# Mutating a nanobody against a metallopeptidase C-terminal domain

The starting design is a 115-residue nanobody that lies across an alanine-rich helix and its flanking segments. Its target comes from an M10 family metallopeptidase C-terminal domain-containing protein of Hyphomicrobiales.

Target sequence: GEGDDVMTGGNGNDTFVFAAGFGKDTITDFSAGAGATDIVQFDHTIFADYAAVLAAAAQVGADTIITVDADNSLTLKNVSLSNLHQDDFRFVS

Starting nanobody: EVQLVESGGGLVQTGDSLRLSCAASGSVSSKWTRAWFRQAPGKQRELVARVDGDGITNYADFAKVRFTISRDTAKQTVYLQMSSLRPEDTAVYYCAVLKPASLYWGQGTQVTVSS

Predicted starting complex, target first:
């Protein structure tokens, strides 16, 4: 949702949904990688595909931060940028 | 429309250095992120390095020590300095510009590193 959110999905398959203007959000337990079951879903107006996400992503300490603009970013706590995979993301209209 | 032209690829030997260039023209903003990706035969295209409009860089793990991305804003050109090249660096290297939401791609330049 809007505002700066901290999210924990827990066990199981989680989908984290982000629309334009989502703010500065953090996911504390995202399970990244091929065959991983957690998904970050972006509205296609934010990112059209996985390569755009990678171009916007940076490793900051132990975390991956995906930056849309000064007001909108997603932090994946304790996720190495090298562990991201196209299976971790979905892009919807 | 954005146009990207890569140059500087070629055949080199293990341990050599190579500098790739990518000139952008058309409707391109200096604030947009520039990136290098590469694609080896049979593999997915992967990020090598990127630099944003403020000059902040980020690198894939394999590139952190051996590769340097830089830009010349006046020429709308981004560079990839590659050092200590290895056969596993053999790939087509693609320049890209992140125009919000989407990447625009160059046609690629082949880098081949012989043992």
């Amino acid at each position: 949702g809007e505002g700066d959110d901290v999210m924990t999905g827990g066990n199981g398959n989680d989908t984290f949904v982000f629309a334009a203007g989502f703010g500065k959000d953090t996911i504390t337990d995202f399970s990244a990688g091929a065959g991983a079951t957690d998904i970050v879903q972006f509205d296609h107006t934010i990112f059209a595909d996985y390569a755009a996400v990678l171009a916007a992503a940076a490793q900051v300490g132990a975390d991956t931060i995906i930056t849309v603009d000064a007001d909108n970013s997603l932090t994946l706590k304790n996720v190495s940028l090298s562990n991201l995979h196209q299976d971790d993301f979905r892009f919807v209209s | 429309e954005v146009q990207l032209v890569e140059s500087g690829g070629g055949l080199v030997q293990t341990g050599d250095s190579l500098r790739l260039s990518c000139a952008a023209s058309g409707s391109v903003s200096s604030k947009w992120t520039r990136a290098w990706f590469r694609q080896a035969p049979g593999k997915q295209r992967e990020l090598v390095a990127r630099v944003d409009g403020d000059g902040i860089t980020n690198y894939a793990d394999f590139a952190k020590v051996r590769f340097t991305i830089s830009r010349d804003t006046a020429k709308q050109t981004v560079y990839l300095q590659m050092s200590s090249l290895r056969p596993e660096d053999t790939a087509v290297y693609y320049c890209a510009v992140l125009k919000p939401a989407s990447l625009y791609w160059g046609q690629g330049t082949q880098v081949t590193v012989s043992s």

Numbering runs sequentially along each chain. The binder's framework residues F37, L47 and W105 cover target A51 and L54, while D61 hydrogen-bonds to target S82. CDR2 and CDR3 supply the remaining contacts.

All structures, and all gains or losses in binding, come from computation rather than measurement. Each design mutates the template, the best design so far. Mutations always refer to the binder.

## N58->D

N58, in CDR2, rests against target A58. Under N58->D, predicted binding is far worse. No reliable pose emerges, perhaps because a carboxylate is costly to bury against alanine.

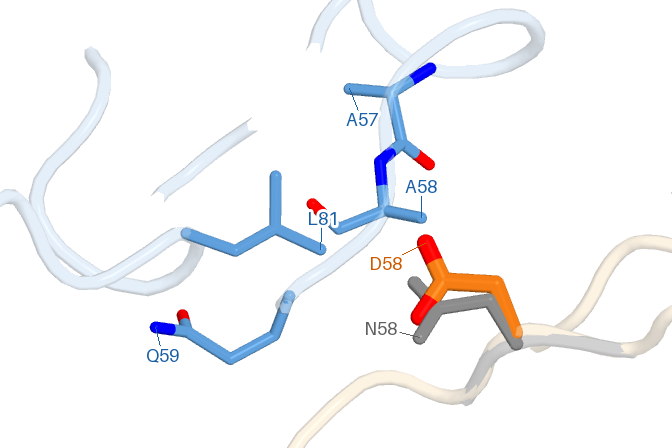
N58->D overlaid on the earlier pose near target A57, A58, Q59 and L81, with the old side chain gray, the new one orange and target residues blue. Here and below, any dashes link polar atoms that lie close in one sampled model; the discussion ignores those that don't recur across predictions.

## A101->F

A101, in CDR3, forms a backbone-to-backbone hydrogen bond with target A48. In the model, the A101->F mutant looks like a large step backward. Its placement is uncertain, and a phenyl ring may be too bulky where the backbones meet.

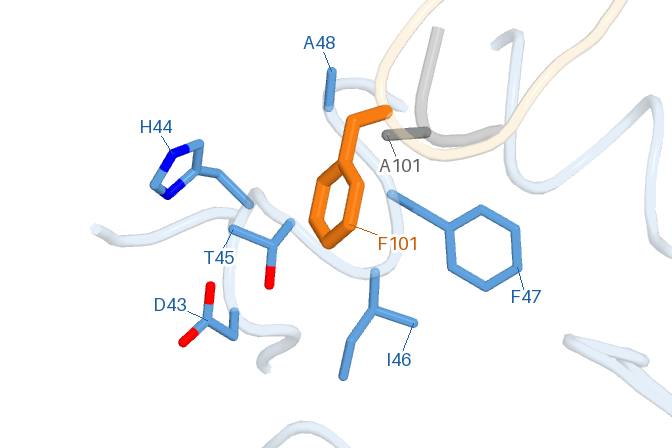
A101->F overlaid on the earlier pose beside target residues D43 to A48.

## W32->Q

W32, in CDR1, has no persistent target contact. With W32->Q in place, predicted binding rises, and this design becomes the template. Q32 makes no steady contact either, and binder F37 loses its packing on target L54, so the contacts do not explain the gain.

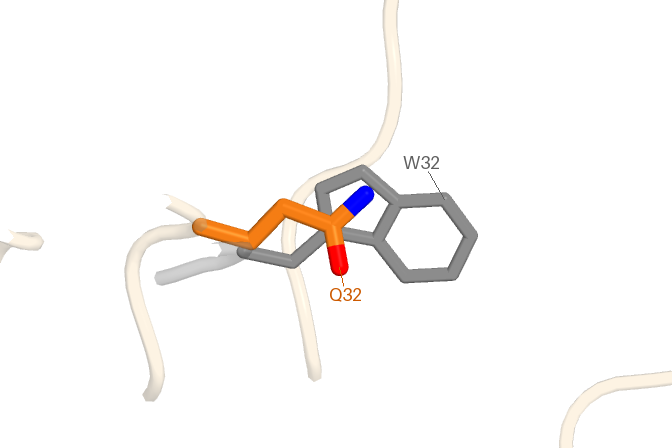
W32->Q, with no target residue close enough to draw.

## P100->L

P100, in CDR3, also lacks a lasting contact. By the calculation, P100->L appears to be neutral and is not retained. The leucine finds no steady partner, although neighboring A101 gains packing on target I46 and F47, which suggests a small shift of the loop.

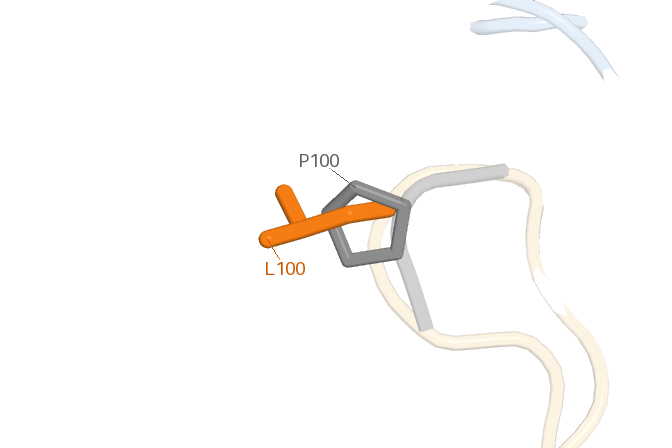
P100->L, with no target residue within drawing distance.

## L98->R

L98, in CDR3, sits against A52 and A56 of the target helix. Under L98->R, predicted binding is worse. Arginine only grazes target F47, A56, T67 and V68. Elsewhere, binder F37, Q44 and A101 gain packing on target L54, Q86 and F47, respectively, but this apparently cannot offset the loss of leucine's close nonpolar fit.

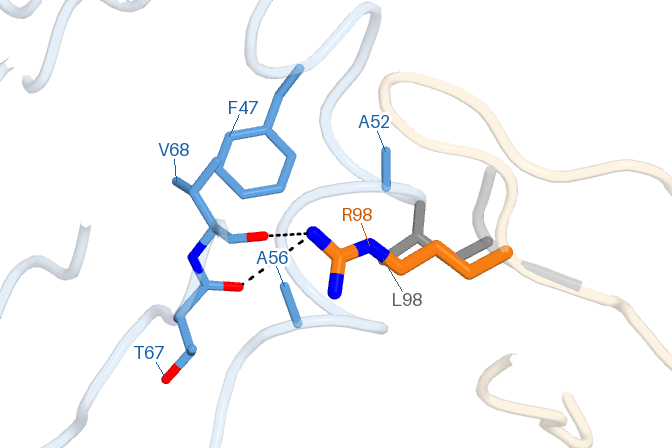
L98->R among target F47, A52, A56, T67 and V68.

## N58->F + L103->A

In the template, N58 brushes target A57, A58, Q59 and L81, while L103 in CDR3 covers target A51, A52 and A55. The double mutant looks like a major setback in the prediction, with no dependable pose. The ring may crowd its site or the alanine may leave the helix uncovered; the two effects cannot be separated.

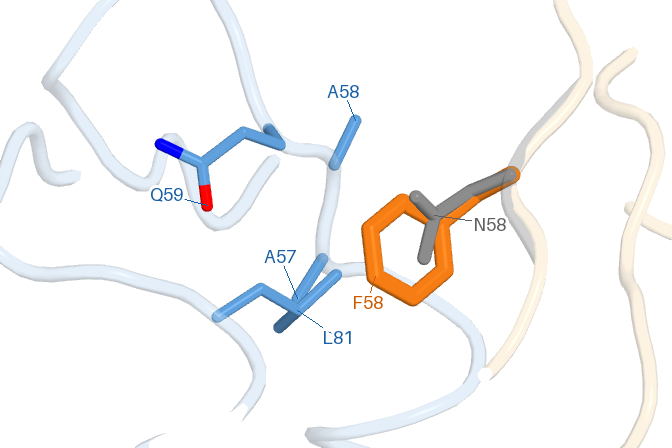
N58->F overlaid on the earlier pose near target A57, A58, Q59 and L81.

## R50->Y

R50, in CDR2, hydrogen-bonds to the target backbone at A55 and A57 and lies against A55. With R50->Y in place, predicted binding falls sharply, and the complex is poorly defined. Arginine can donate hydrogen bonds to several carbonyls at a helix end, which a single tyrosine hydroxyl probably cannot match.

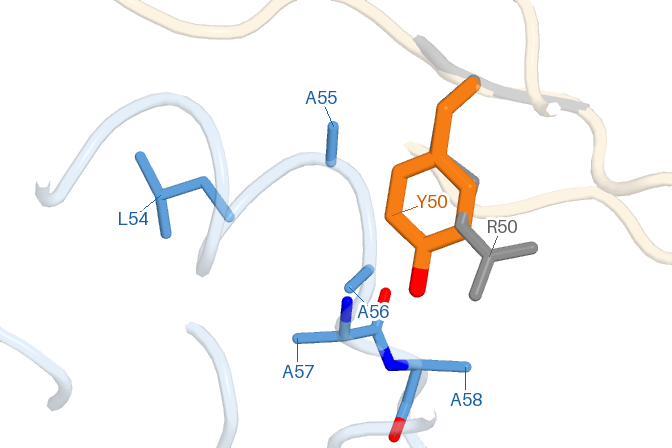
R50->Y overlaid on the earlier pose beside target residues L54 to A58.

## L98->F + S102->H

L98 contacts target A52 and A56, and S102 in CDR3 just reaches target A48. Computationally, the pair appears to compromise binding severely. No trustworthy pose results, and either new ring could be holding CDR3 away from the surface.

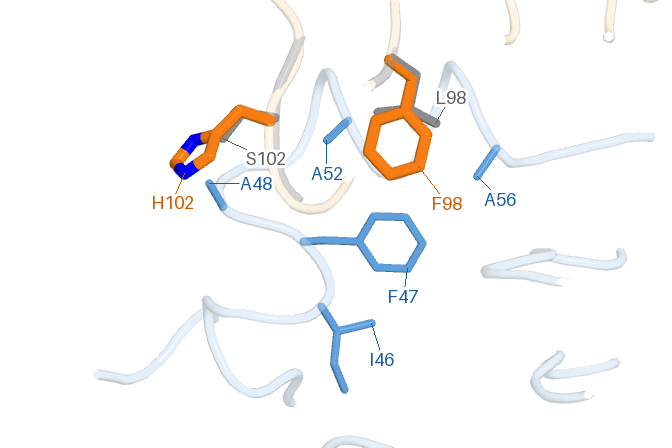
L98->F + S102->H near target F47, A48, A52 and A56.

## Q32->Y + A101->S

Q32 has no stable contact, whereas A101 now leans on target T45 and keeps its backbone bond to target A48. Under these mutations, predicted binding is much worse, and the pose is unresolved. Restoring an aromatic residue at 32 may undo the earlier gain, or a hydroxyl may suit 101 poorly.

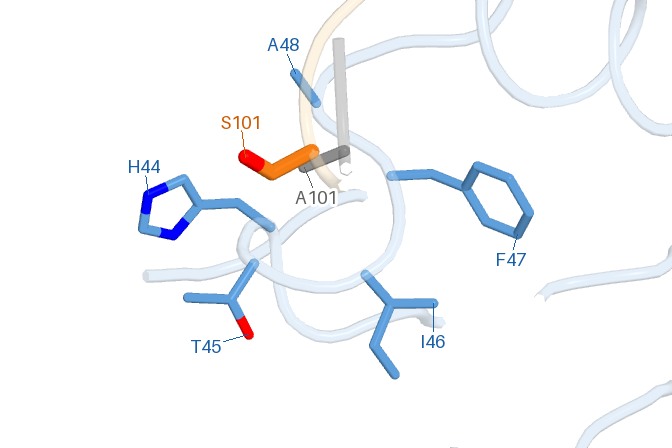
A101->S beside target residues H44 to A48.

## L98->M

L98 presents a branched side chain to target A52 and A56. The L98->M mutant looks like a substantial loss in the model, which cannot place it reliably. Methionine is also nonpolar, so the site seems to depend on shape as well as hydrophobicity.

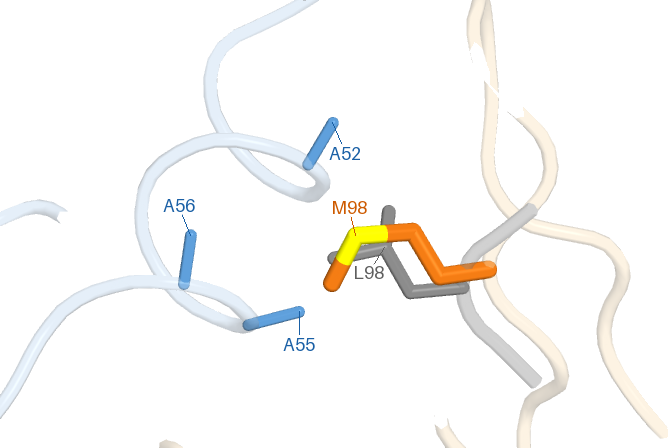
L98->M facing target A52, A55 and A56.

## T33->S + R50->Y

T33, in CDR1, skims target A55, and R50 bonds to the target backbone at A55 and A57. With both mutations in place, predicted binding drops steeply. The pose is again uncertain, and the smaller residue at 33 does not rescue the tyrosine, which could account for the loss alone.

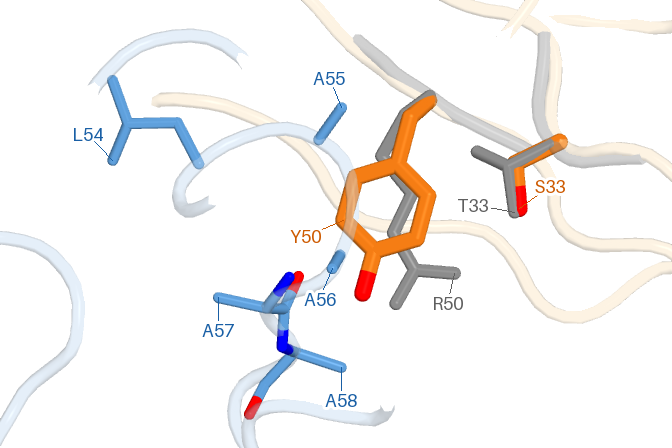
T33->S + R50->Y overlaid on the earlier pose near target residues L54 to A58.

## L98->Y + A101->M

L98 rests on target A52 and A56, while A101 meets target T45 and A48. By the calculation, this combination appears to weaken binding greatly, and no convincing pose is found. Both side chains grow at closely packed positions, so either may be responsible.

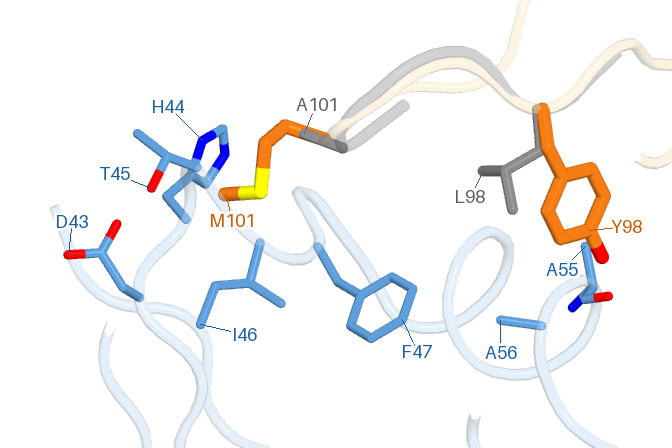
L98->Y + A101->M overlaid on the earlier pose near target T45, F47, A55 and A56.

## L103->N

L103 lies over the methyl groups of target A51, A52 and A55. Under L103->N, predicted binding is far worse, with no settled pose. Asparagine is near leucine in size, but these methyl groups offer its amide no hydrogen-bond partner, a likely cause of the loss.

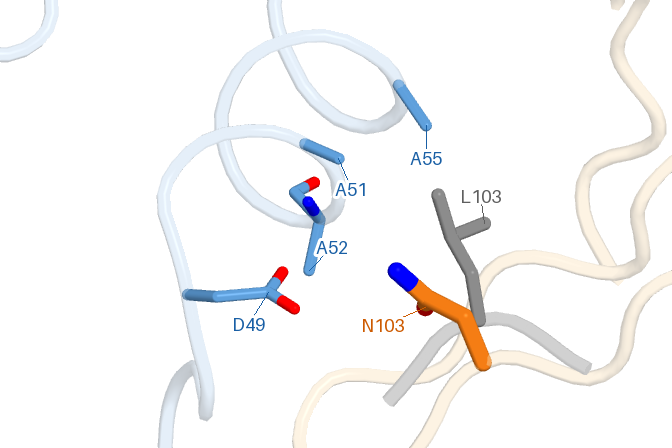
L103->N overlaid on the earlier pose near target D49, A51, A52 and A55.

## T33->I + L103->F

T33 lightly touches target A55, which L103 covers along with A51 and A52. In the model, this mutant looks like a large step backward and has no secure pose. Both replacements are nonpolar but larger, so crowding is plausible, though neither is tested alone.

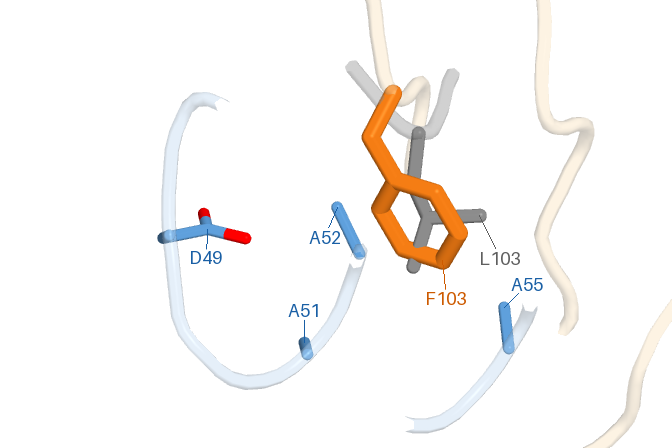
L103->F facing target D49, A51, A52 and A55.

## L98->I

L98 reaches target A52 and A56 with its forked tip. With the isomer isoleucine in place, predicted binding falls heavily, and no clear pose remains. Moving the branch next to the backbone may spoil the fit or alter the conformation of CDR3.

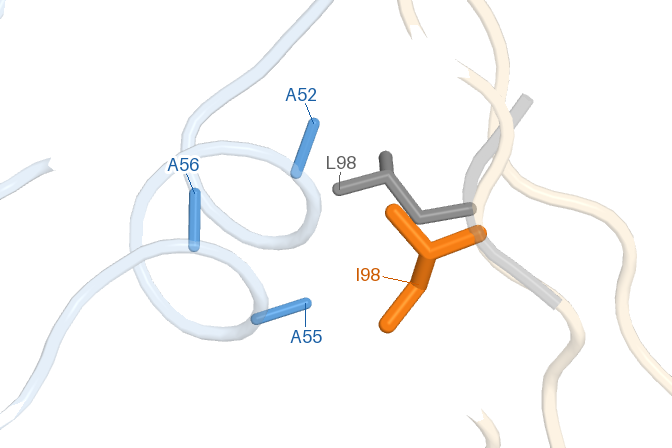
L98->I facing target A52, A55 and A56.

## N58->W + A101->Q

N58 sits loosely by target A57, A58, Q59 and L81, and A101 closely by target T45 and A48. Computationally, the pair appears to damage binding badly. The pose is indeterminate, and either the large indole or the long polar glutamine could disrupt it.

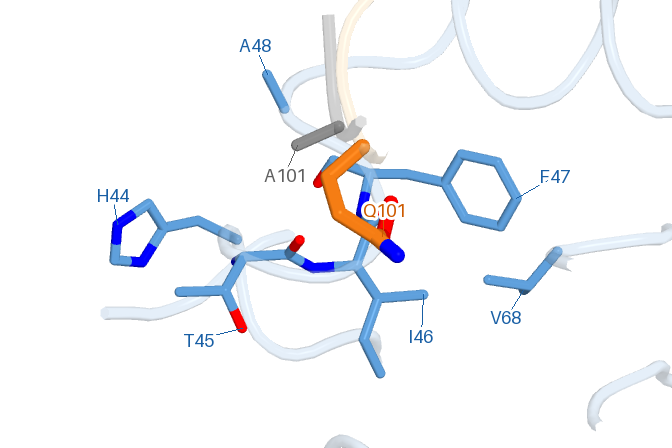
A101->Q near target residues H44 to A48 and V68.

## P100->L + A101->P

P100 has no steady contact, while A101 touches target T45 and bonds to the backbone of target A48. Under P100->L + A101->P, predicted binding is far better, and the design becomes the template.

L100 now packs against target F47 and V68. P101 lies along target T45, I46, F47 and A48 and keeps the backbone bond, presumably through its carbonyl, since proline has no amide hydrogen. Because P100->L alone is neutral, the gain appears to need the proline, whose compact, rigid ring may fit the target loop while steering leucine onto its partners. A101->P is not tested alone, so the leucine's share is unknown.

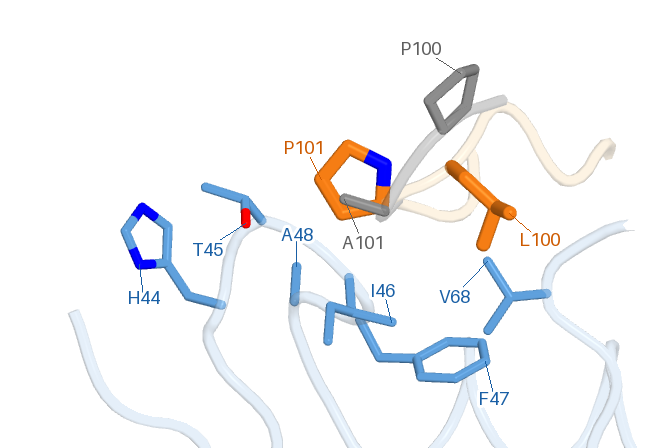
P100->L + A101->P near target T45, I46, F47, A48 and V68.

## R50->Y + L98->Y

In this template, R50 bonds to the target backbone at A55 and A57, and L98 covers target A52, A55 and A56. The double tyrosine mutant looks like a severe setback in the prediction, with no reliable pose. The remodeled CDR3 apparently cannot compensate for replacing both residues.

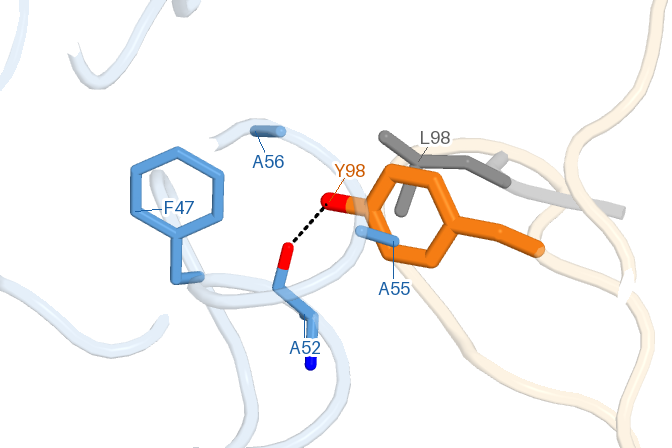
L98->Y near target F47, A52, A55 and A56.

## What the target asks of a binder

The best design carries W32->Q + P100->L + A101->P. It is predicted to bind far better than the starting design, although its modeled interface is only moderately confident.

Final sequence: EVQLVESGGGLVQTGDSLRLSCAASGSVSSKQTRAWFRQAPGKQRELVARVDGDGITNYADFAKVRFTISRDTAKQTVYLQMSSLRPEDTAVYYCAVLKLPSLYWGQGTQVTVSS

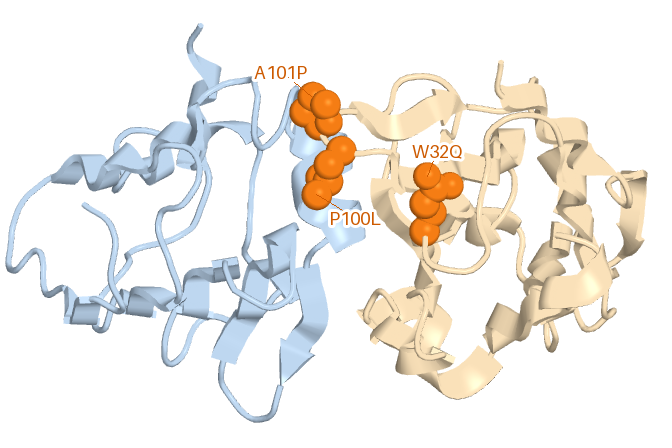
The final complex, with the target pale blue, the binder pale orange and the mutated side chains as orange spheres.

The predictions favor close nonpolar packing on the helix alanines A51, A52, A55 and A56, supplied by leucines at binder positions 98 and 103. They also favor arginine at 50, bonding to the target backbone, and proline at 101 with leucine at 100, covering the T45 to A48 loop and V68. Asparagine remains the preferred residue at 58, and glutamine is favored over tryptophan at 32 for reasons the contacts leave open. Binder F37, L47, W105 and D61 complete the interface but are untested.

The mutations to avoid, by the same predictions, are aspartate at 58, tyrosine at 50, phenylalanine at 101, asparagine at 103, and arginine or even the conservative methionine and isoleucine at 98. Every design that introduces an aromatic ring also fares much worse, though often alongside a second mutation. This surface appears to reward precisely fitted aliphatic side chains and hydrogen bonds to its backbone.